Mutational analysis of a minibinder against a DinB family protein

The target is a DinB family protein from Candidatus Bathyarchaeota archaeon.

Target sequence: MAISQREEGKNELVRHLLATLVYRTTKIIKDAPEYFWTISIGESVRTPVKILGHIGSLIQLSNRFWSPNRPESMDTKRKKSEKKGWKREVEIFYQLVAQFDDTLSEYPVPRKYTPEKILQGPFMDAFTHVGQLALLRRMAGSPIKGESYWMADVKIGHIGPNQPLRENT

Starting binder sequence: GLTKAERKQGVAEMSADAKELVKILIDVYAEARPNGVLTEDDRDEIAFLVGNIFDVDDEVVEELLDQLL

All structures and binding outcomes described here come from computation rather than from experimental measurement.

(1) The first variant carries Leu49→Met in helix 3 of the binder, where leucine rests against target Ser57 and Gln60. Predicted affinity is higher, and this variant becomes the parent sequence, the design on which further mutations are made. Methionine keeps Gln60 and trades Ser57 for target Leu61, while binder Ile53 gains a backbone hydrogen bond to target His54. The longer, flexible side chain may reach the nonpolar part of the target helix more easily, outweighing the polar contacts lost with target Arg111 and Gln60.

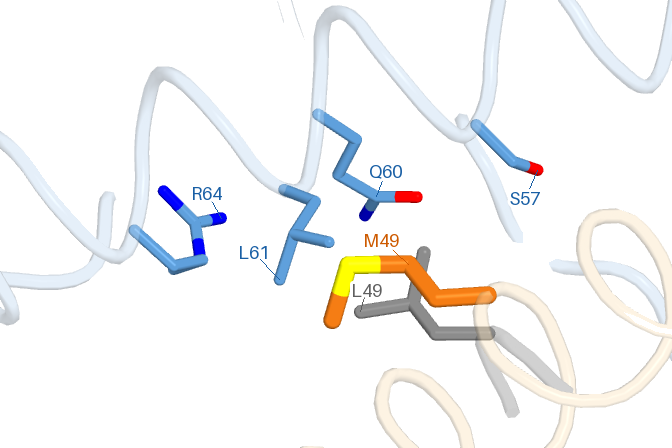
Leu49→Met, with the old side chain in gray, the new one in orange, and target Ser57, Gln60, Leu61 and Arg64 in blue. Here and below, any dashes link polar atoms that lie close in one sampled model; only those that persist from model to model count as bonds in the text.

(2) Glu13→Asn removes a charge from binder helix 1, at a position with no stable target contact. Predicted affinity is essentially unchanged, and the parent sequence stands. Asparagine also finds no partner, which probably explains the indifference.

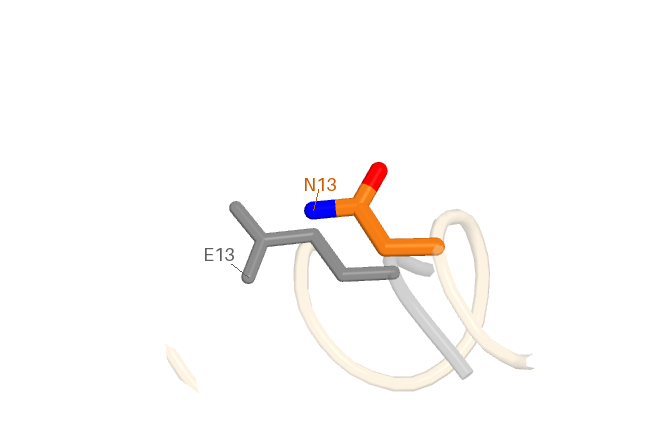
Glu13→Asn, with no target residue near enough to be drawn.

(3) Val28→Phe in helix 2 is paired with Asp44→Arg in helix 3. The valine touches target Phe65, whereas the aspartate has no lasting contact. The pair is expected to hurt considerably and is discarded. Phenylalanine spreads across target Arg64, Phe65, Lys112 and Tyr113, and arginine forms a salt bridge with target Asp75 but lies near the positive Lys79. The binder shifts, and its Asp42 loses a salt bridge to target Arg70. Added bulk, charge repulsion or both could be responsible.

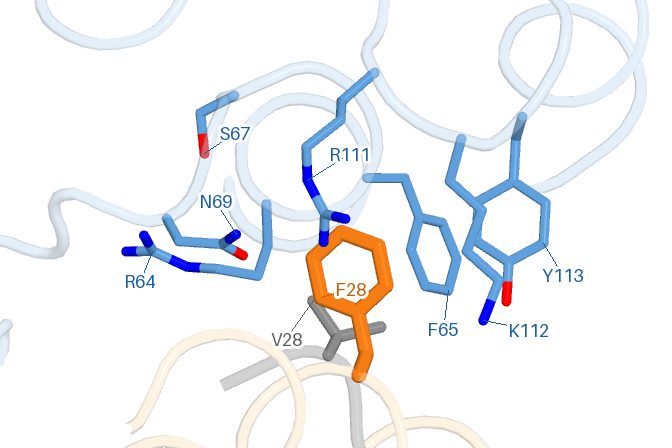
Val28→Phe among target residues including Arg64, Phe65, Lys112 and Tyr113.

(4) Ile53→Tyr alters a helix 3 residue that nestles among target His54, Ser57, Leu58 and Leu61 and makes backbone hydrogen bonds to Arg46 and His54. Predicted affinity is much lower, so isoleucine stays. Tyrosine touches His54 and Leu58 and hydrogen-bonds to target Asp125, but gives up Ser57, Leu61 and the backbone bonds. The ring seems to fit this site poorly, and its new polar contact does not appear to compensate.

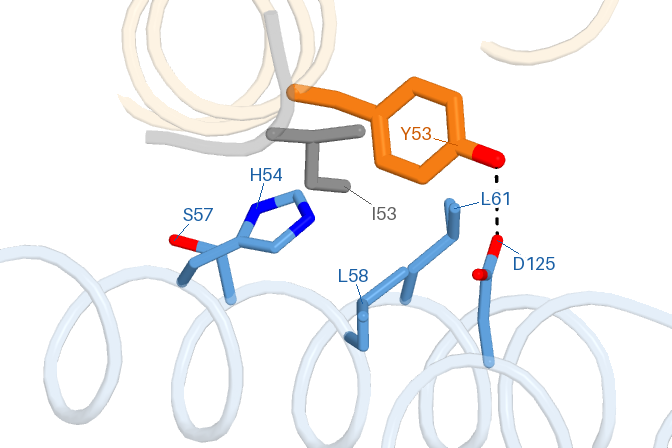
Ile53→Tyr with target His54, Ser57, Leu58, Leu61 and Asp125.

(5) This variant combines Val28→Leu, beside target Phe65, with Ile53→Tyr, at the site around target Leu58 and Leu61. Its predicted affinity falls far below that of the parent sequence, and neither mutation is kept. Leucine preserves the Phe65 contact, but tyrosine now touches only Leu58. Binder Ile24 parts from target Phe65, and binder Asn52 loses its hydrogen bond to target Ser57. Tyrosine alone could account for the decline, leaving the effect of leucine unresolved.

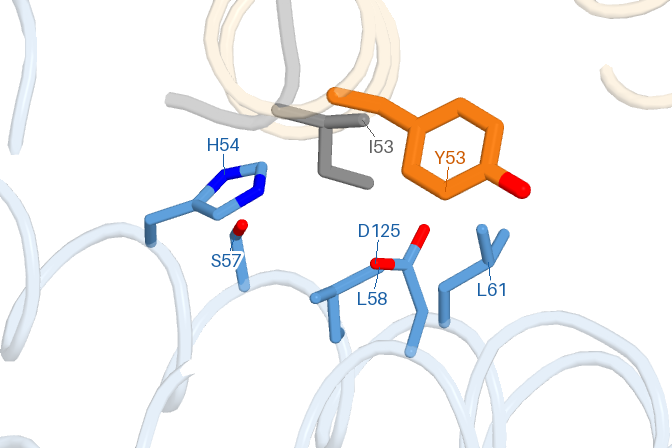
Ile53→Tyr in the double variant, beside target His54, Ser57, Leu58, Leu61 and Asp125.

(6) Asp66→Lys reverses a charge in binder helix 4, where aspartate makes no persistent contact with the target. The mutation is expected neither to help nor to hurt and is not adopted. Lysine is equally unengaged, suggesting that charge here matters little to the interface.

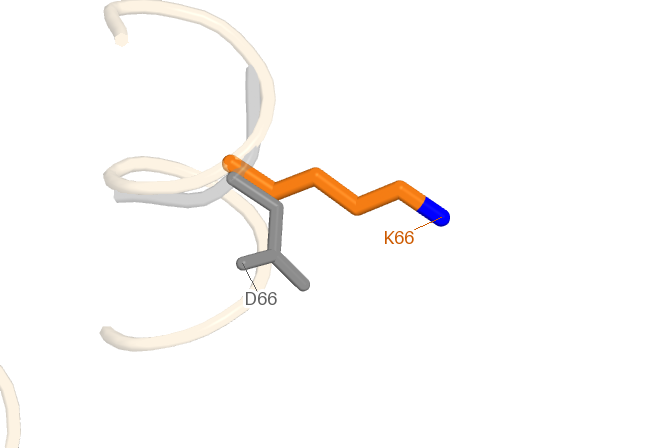
Asp66→Lys, with no target residue within drawing distance.

(7) Ile53→Asn puts a polar amide of similar size in place of the hydrocarbon that meets target His54, Ser57, Leu58 and Leu61. A large drop in predicted affinity follows, and the parent sequence is retained. Asparagine touches only His54 and lacks the backbone hydrogen bonds of isoleucine. Neighbouring binder Asn52 gains a backbone bond to target Arg46 but loses its bond to Ser57. Taken with tyrosine, this suggests that the site needs nonpolar character as well as a suitable size.

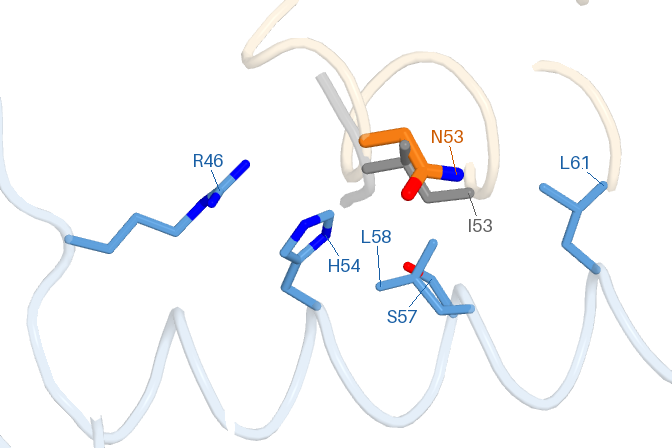
Ile53→Asn with target Arg46, His54, Ser57, Leu58 and Leu61.

(8) Ile24→Met and Ile53→Met replace two branched side chains, the first lying against target Phe65 from helix 2 and the second against target His54, Ser57, Leu58 and Leu61. Together they are expected to hurt greatly, and both are dropped. Binder Met24 keeps Phe65 and adds target Tyr113, while Met53 holds the histidine and leucines but loses Ser57 and the backbone hydrogen bonds. The branched shape of Ile53 may therefore matter beyond its hydrophobicity, although position 24 could share the blame.

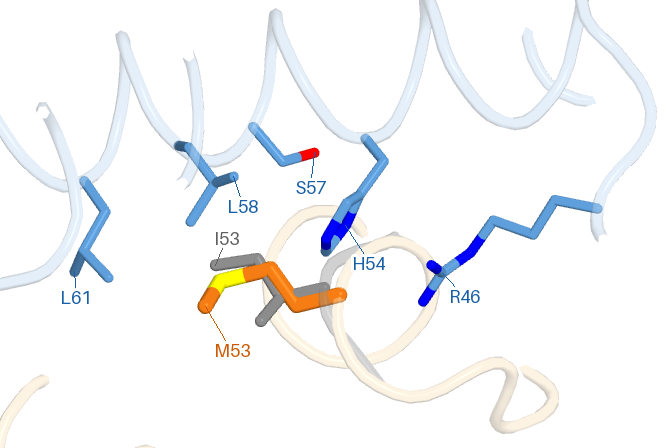
Ile53→Met with target Arg46, His54, Ser57, Leu58 and Leu61.

(9) Leu25→Phe enlarges a helix 2 residue that contacts target Leu61, and Asp55→Glu lengthens a loop residue salt-bridged to target Arg46. Predicted affinity is far lower, and the variant is set aside. Both new residues keep those partners, and phenylalanine also reaches target Arg64. However, binder Ile24 and Val28 lose target Phe65, and binder Ile53 loses its backbone bond to His54. The ring may prop helix 2 away from the target, though the mutations are not tested separately.

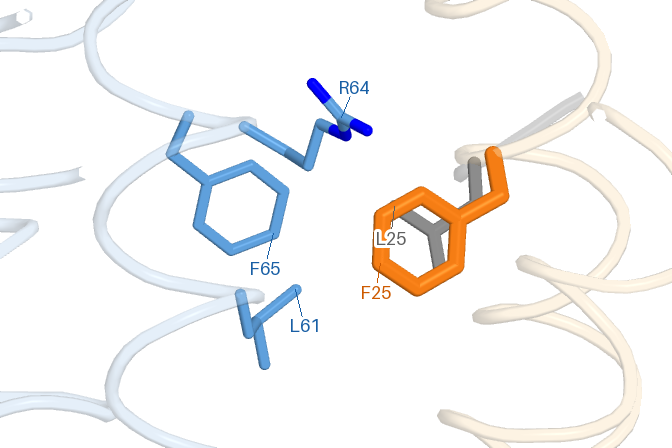
Leu25→Phe beside target Leu61, Arg64 and Phe65.

(10) Val37→Lys adds a charge to a binder loop, replacing a valine with no regular target partner. Predicted affinity stays about level, so the parent sequence remains. Lysine makes no stable contact either, consistent with a position outside the interface.

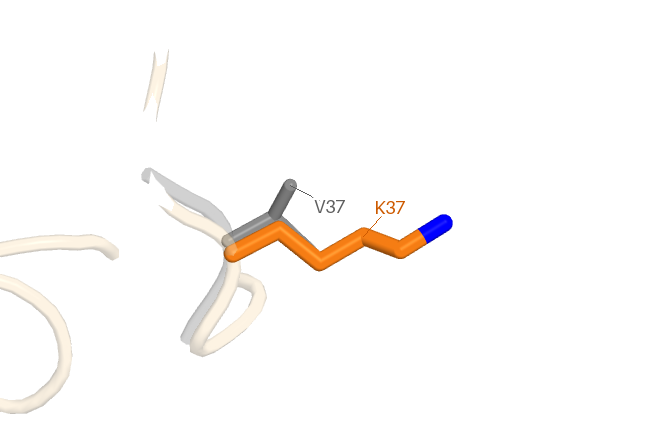
Val37→Lys, with no target residue close enough to appear.

(11) Ala32→Ser, in helix 2 against target Pro68, accompanies Ile53→Arg at the site lined by target His54, Ser57, Leu58 and Leu61. The combination is expected to hurt severely and is not carried forward. Serine still meets Pro68. Arginine forms a salt bridge with target Asp125 but loses Ser57, Leu61 and the backbone bond to His54, and binder Asp42 and Asn52 lose their links to target Arg70 and Ser57, respectively. A long, charged side chain in a largely nonpolar site is the likelier cause, though serine may contribute.

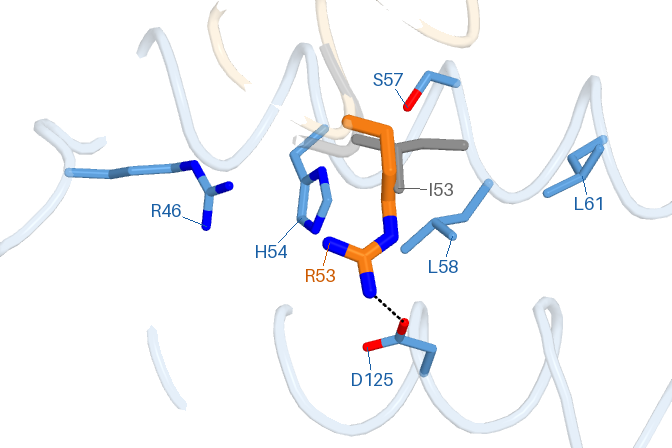
Ile53→Arg with target Arg46, His54, Ser57, Leu58, Leu61 and Asp125.

(12) Glu31→Asn neutralizes a helix 2 residue salt-bridged to target Lys112, while Ile53→Met changes the side chain seated against target Leu58 and Leu61. Predicted affinity is much lower, and the parent sequence is kept. The binder cannot be placed reliably on the target, so no new contacts can explain the result. Losing both the charge pair and the fit of isoleucine is a plausible cause.

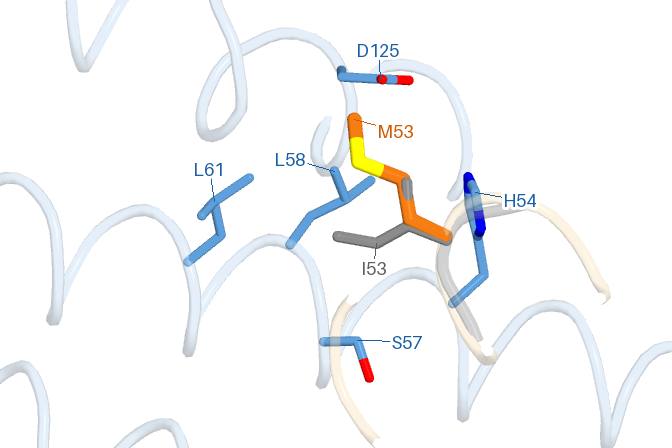
Ile53→Met, with the variant superimposed on the earlier pose, near target His54, Ser57, Leu58, Leu61 and Asp125.

(13) Ala32→Pro changes the residue that touches target Pro68 from the end of helix 2. There is no appreciable change in predicted affinity, and alanine is retained. Proline only grazes target Pro68 and Asn69, and binder Glu31 switches its salt bridge from target Lys112 to Arg111. Proline often disrupts helices, but may be tolerated because this one is already ending.

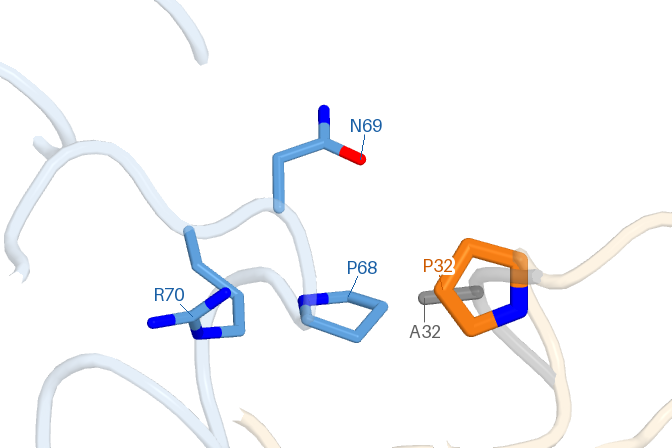
Ala32→Pro beside target Pro68, Asn69 and Arg70.

(14) Asn52→Asp introduces a charge in helix 3, where asparagine lies against target Gly53 and Ser57, hydrogen-bonds to Ser57 and makes a backbone bond to His54. This mutation is expected to hurt substantially and is rejected. Aspartate keeps the hydrogen bonds but loses Gly53; farther away, binder Val28 and Asp42 lose target Phe65 and Arg70, respectively. The modest local changes do not fully explain the decline, which may reflect the cost of shielding a charge from water.

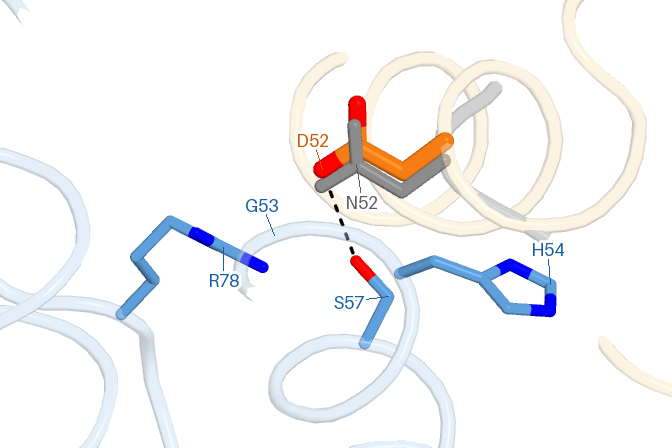
Asn52→Asp with target Gly53, His54, Ser57 and Arg78.

(15) Asp42→Glu extends the helix 3 residue that forms a salt bridge with target Arg70. Predicted affinity is comparable to that of the parent sequence, which stays in place. Glutamate makes only glancing contact with Arg70, and binder Arg33 no longer sits near that like charge. Either the bridge contributes little, or reduced repulsion offsets its loss.

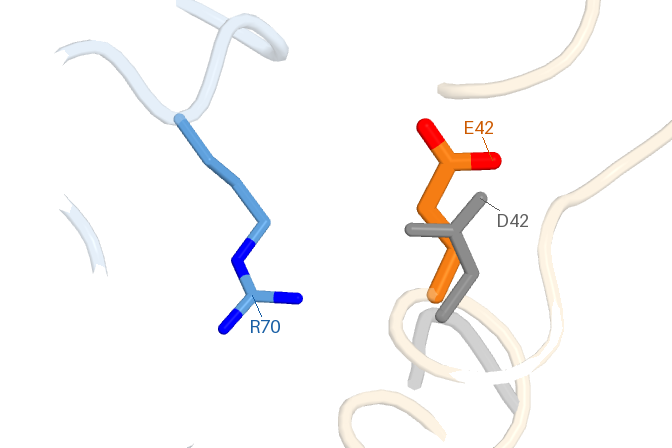
Asp42→Glu beside target Arg70.

(16) Arg7→Lys, at a helix 1 position without stable target contact, is combined with Phe48→Val in helix 3, where the ring leans on target Arg78. The pair is expected to help, and the variant becomes the new parent sequence. Lysine remains unengaged, valine keeps the Arg78 contact, and binder Asp58 now rests against target Lys80. A smaller residue at position 48 may let this target loop settle more closely, although neither mutation is examined alone.

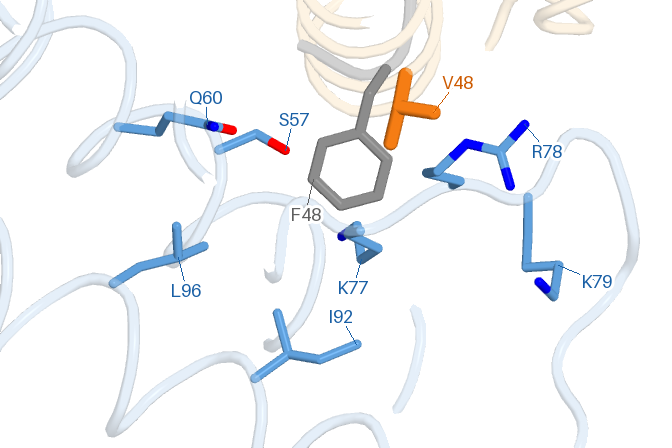
Phe48→Val among target residues including Ser57, Gln60, Lys77, Arg78 and Lys79.

(17) Glu45→Thr replaces a helix 3 residue that pairs with the charge of target Arg64 and touches Thr76. With it, Asp58→Glu lengthens a helix 4 residue that contacts target Lys80 and hydrogen-bonds to its backbone. Predicted affinity drops sharply, and neither mutation is kept. The modelled placement is too uncertain for contacts to be assigned. Threonine cannot form a salt bridge, and glutamate may be too long for the backbone bond, but both explanations are conjectural.

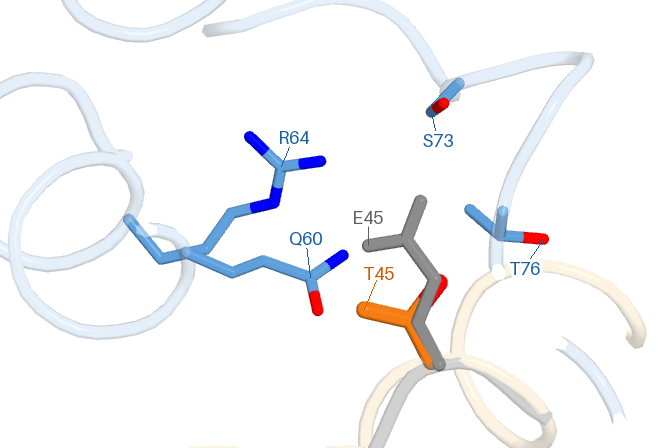
Glu45→Thr, with the variant overlaid on the earlier pose, near target Gln60, Arg64, Ser73 and Thr76.

The best design overall is variant 16, which differs from the start by Arg7→Lys, Phe48→Val and Leu49→Met. Its predicted affinity is much higher than that of the starting binder, and its interface is modelled with confidence.

Final binder sequence: GLTKAEKKQGVAEMSADAKELVKILIDVYAEARPNGVLTEDDRDEIAVMVGNIFDVDDEVVEELLDQLL

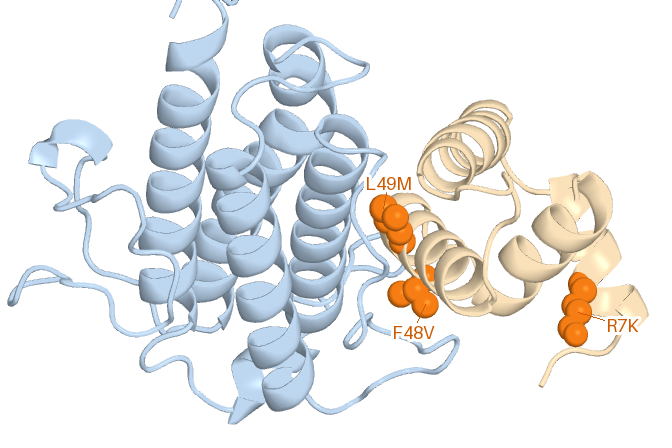
The final complex, with the target in pale blue, the binder in pale orange and the side chains that differ from the start as orange spheres.

The predictions favor a binder that covers target Leu58, Leu61 and Phe65 with nonpolar, nonaromatic side chains. Binder Ile53 is central: tyrosine and asparagine each lower predicted affinity greatly, as do the double variants containing methionine or arginine. Methionine is preferred to leucine at binder position 49, where it spans target Ser57, Gln60 and Leu61 in the final model, and valine suffices at position 48. From helix 2, binder Leu21 and Leu25 cover target Leu61, while Ile24 and Val28 cover target Phe65.

Around this core, the predictions favor a neutral Asn52 on the binder, hydrogen-bonded to target Ser57. The best model also pairs binder Glu31, Glu45 and Asp55 with target Lys112, Arg64 and Arg46, respectively, and binder Asp58 with the backbone of target Lys80, although their individual contributions are not isolated. The mutations tried at binder positions 13, 32, 37, 42 and 66 make little difference. The predictions argue against a negative charge at position 52, against trading the close fit of Ile53 for a polar contact with target Asp125 and, more tentatively, against aromatic bulk at positions 25 and 28.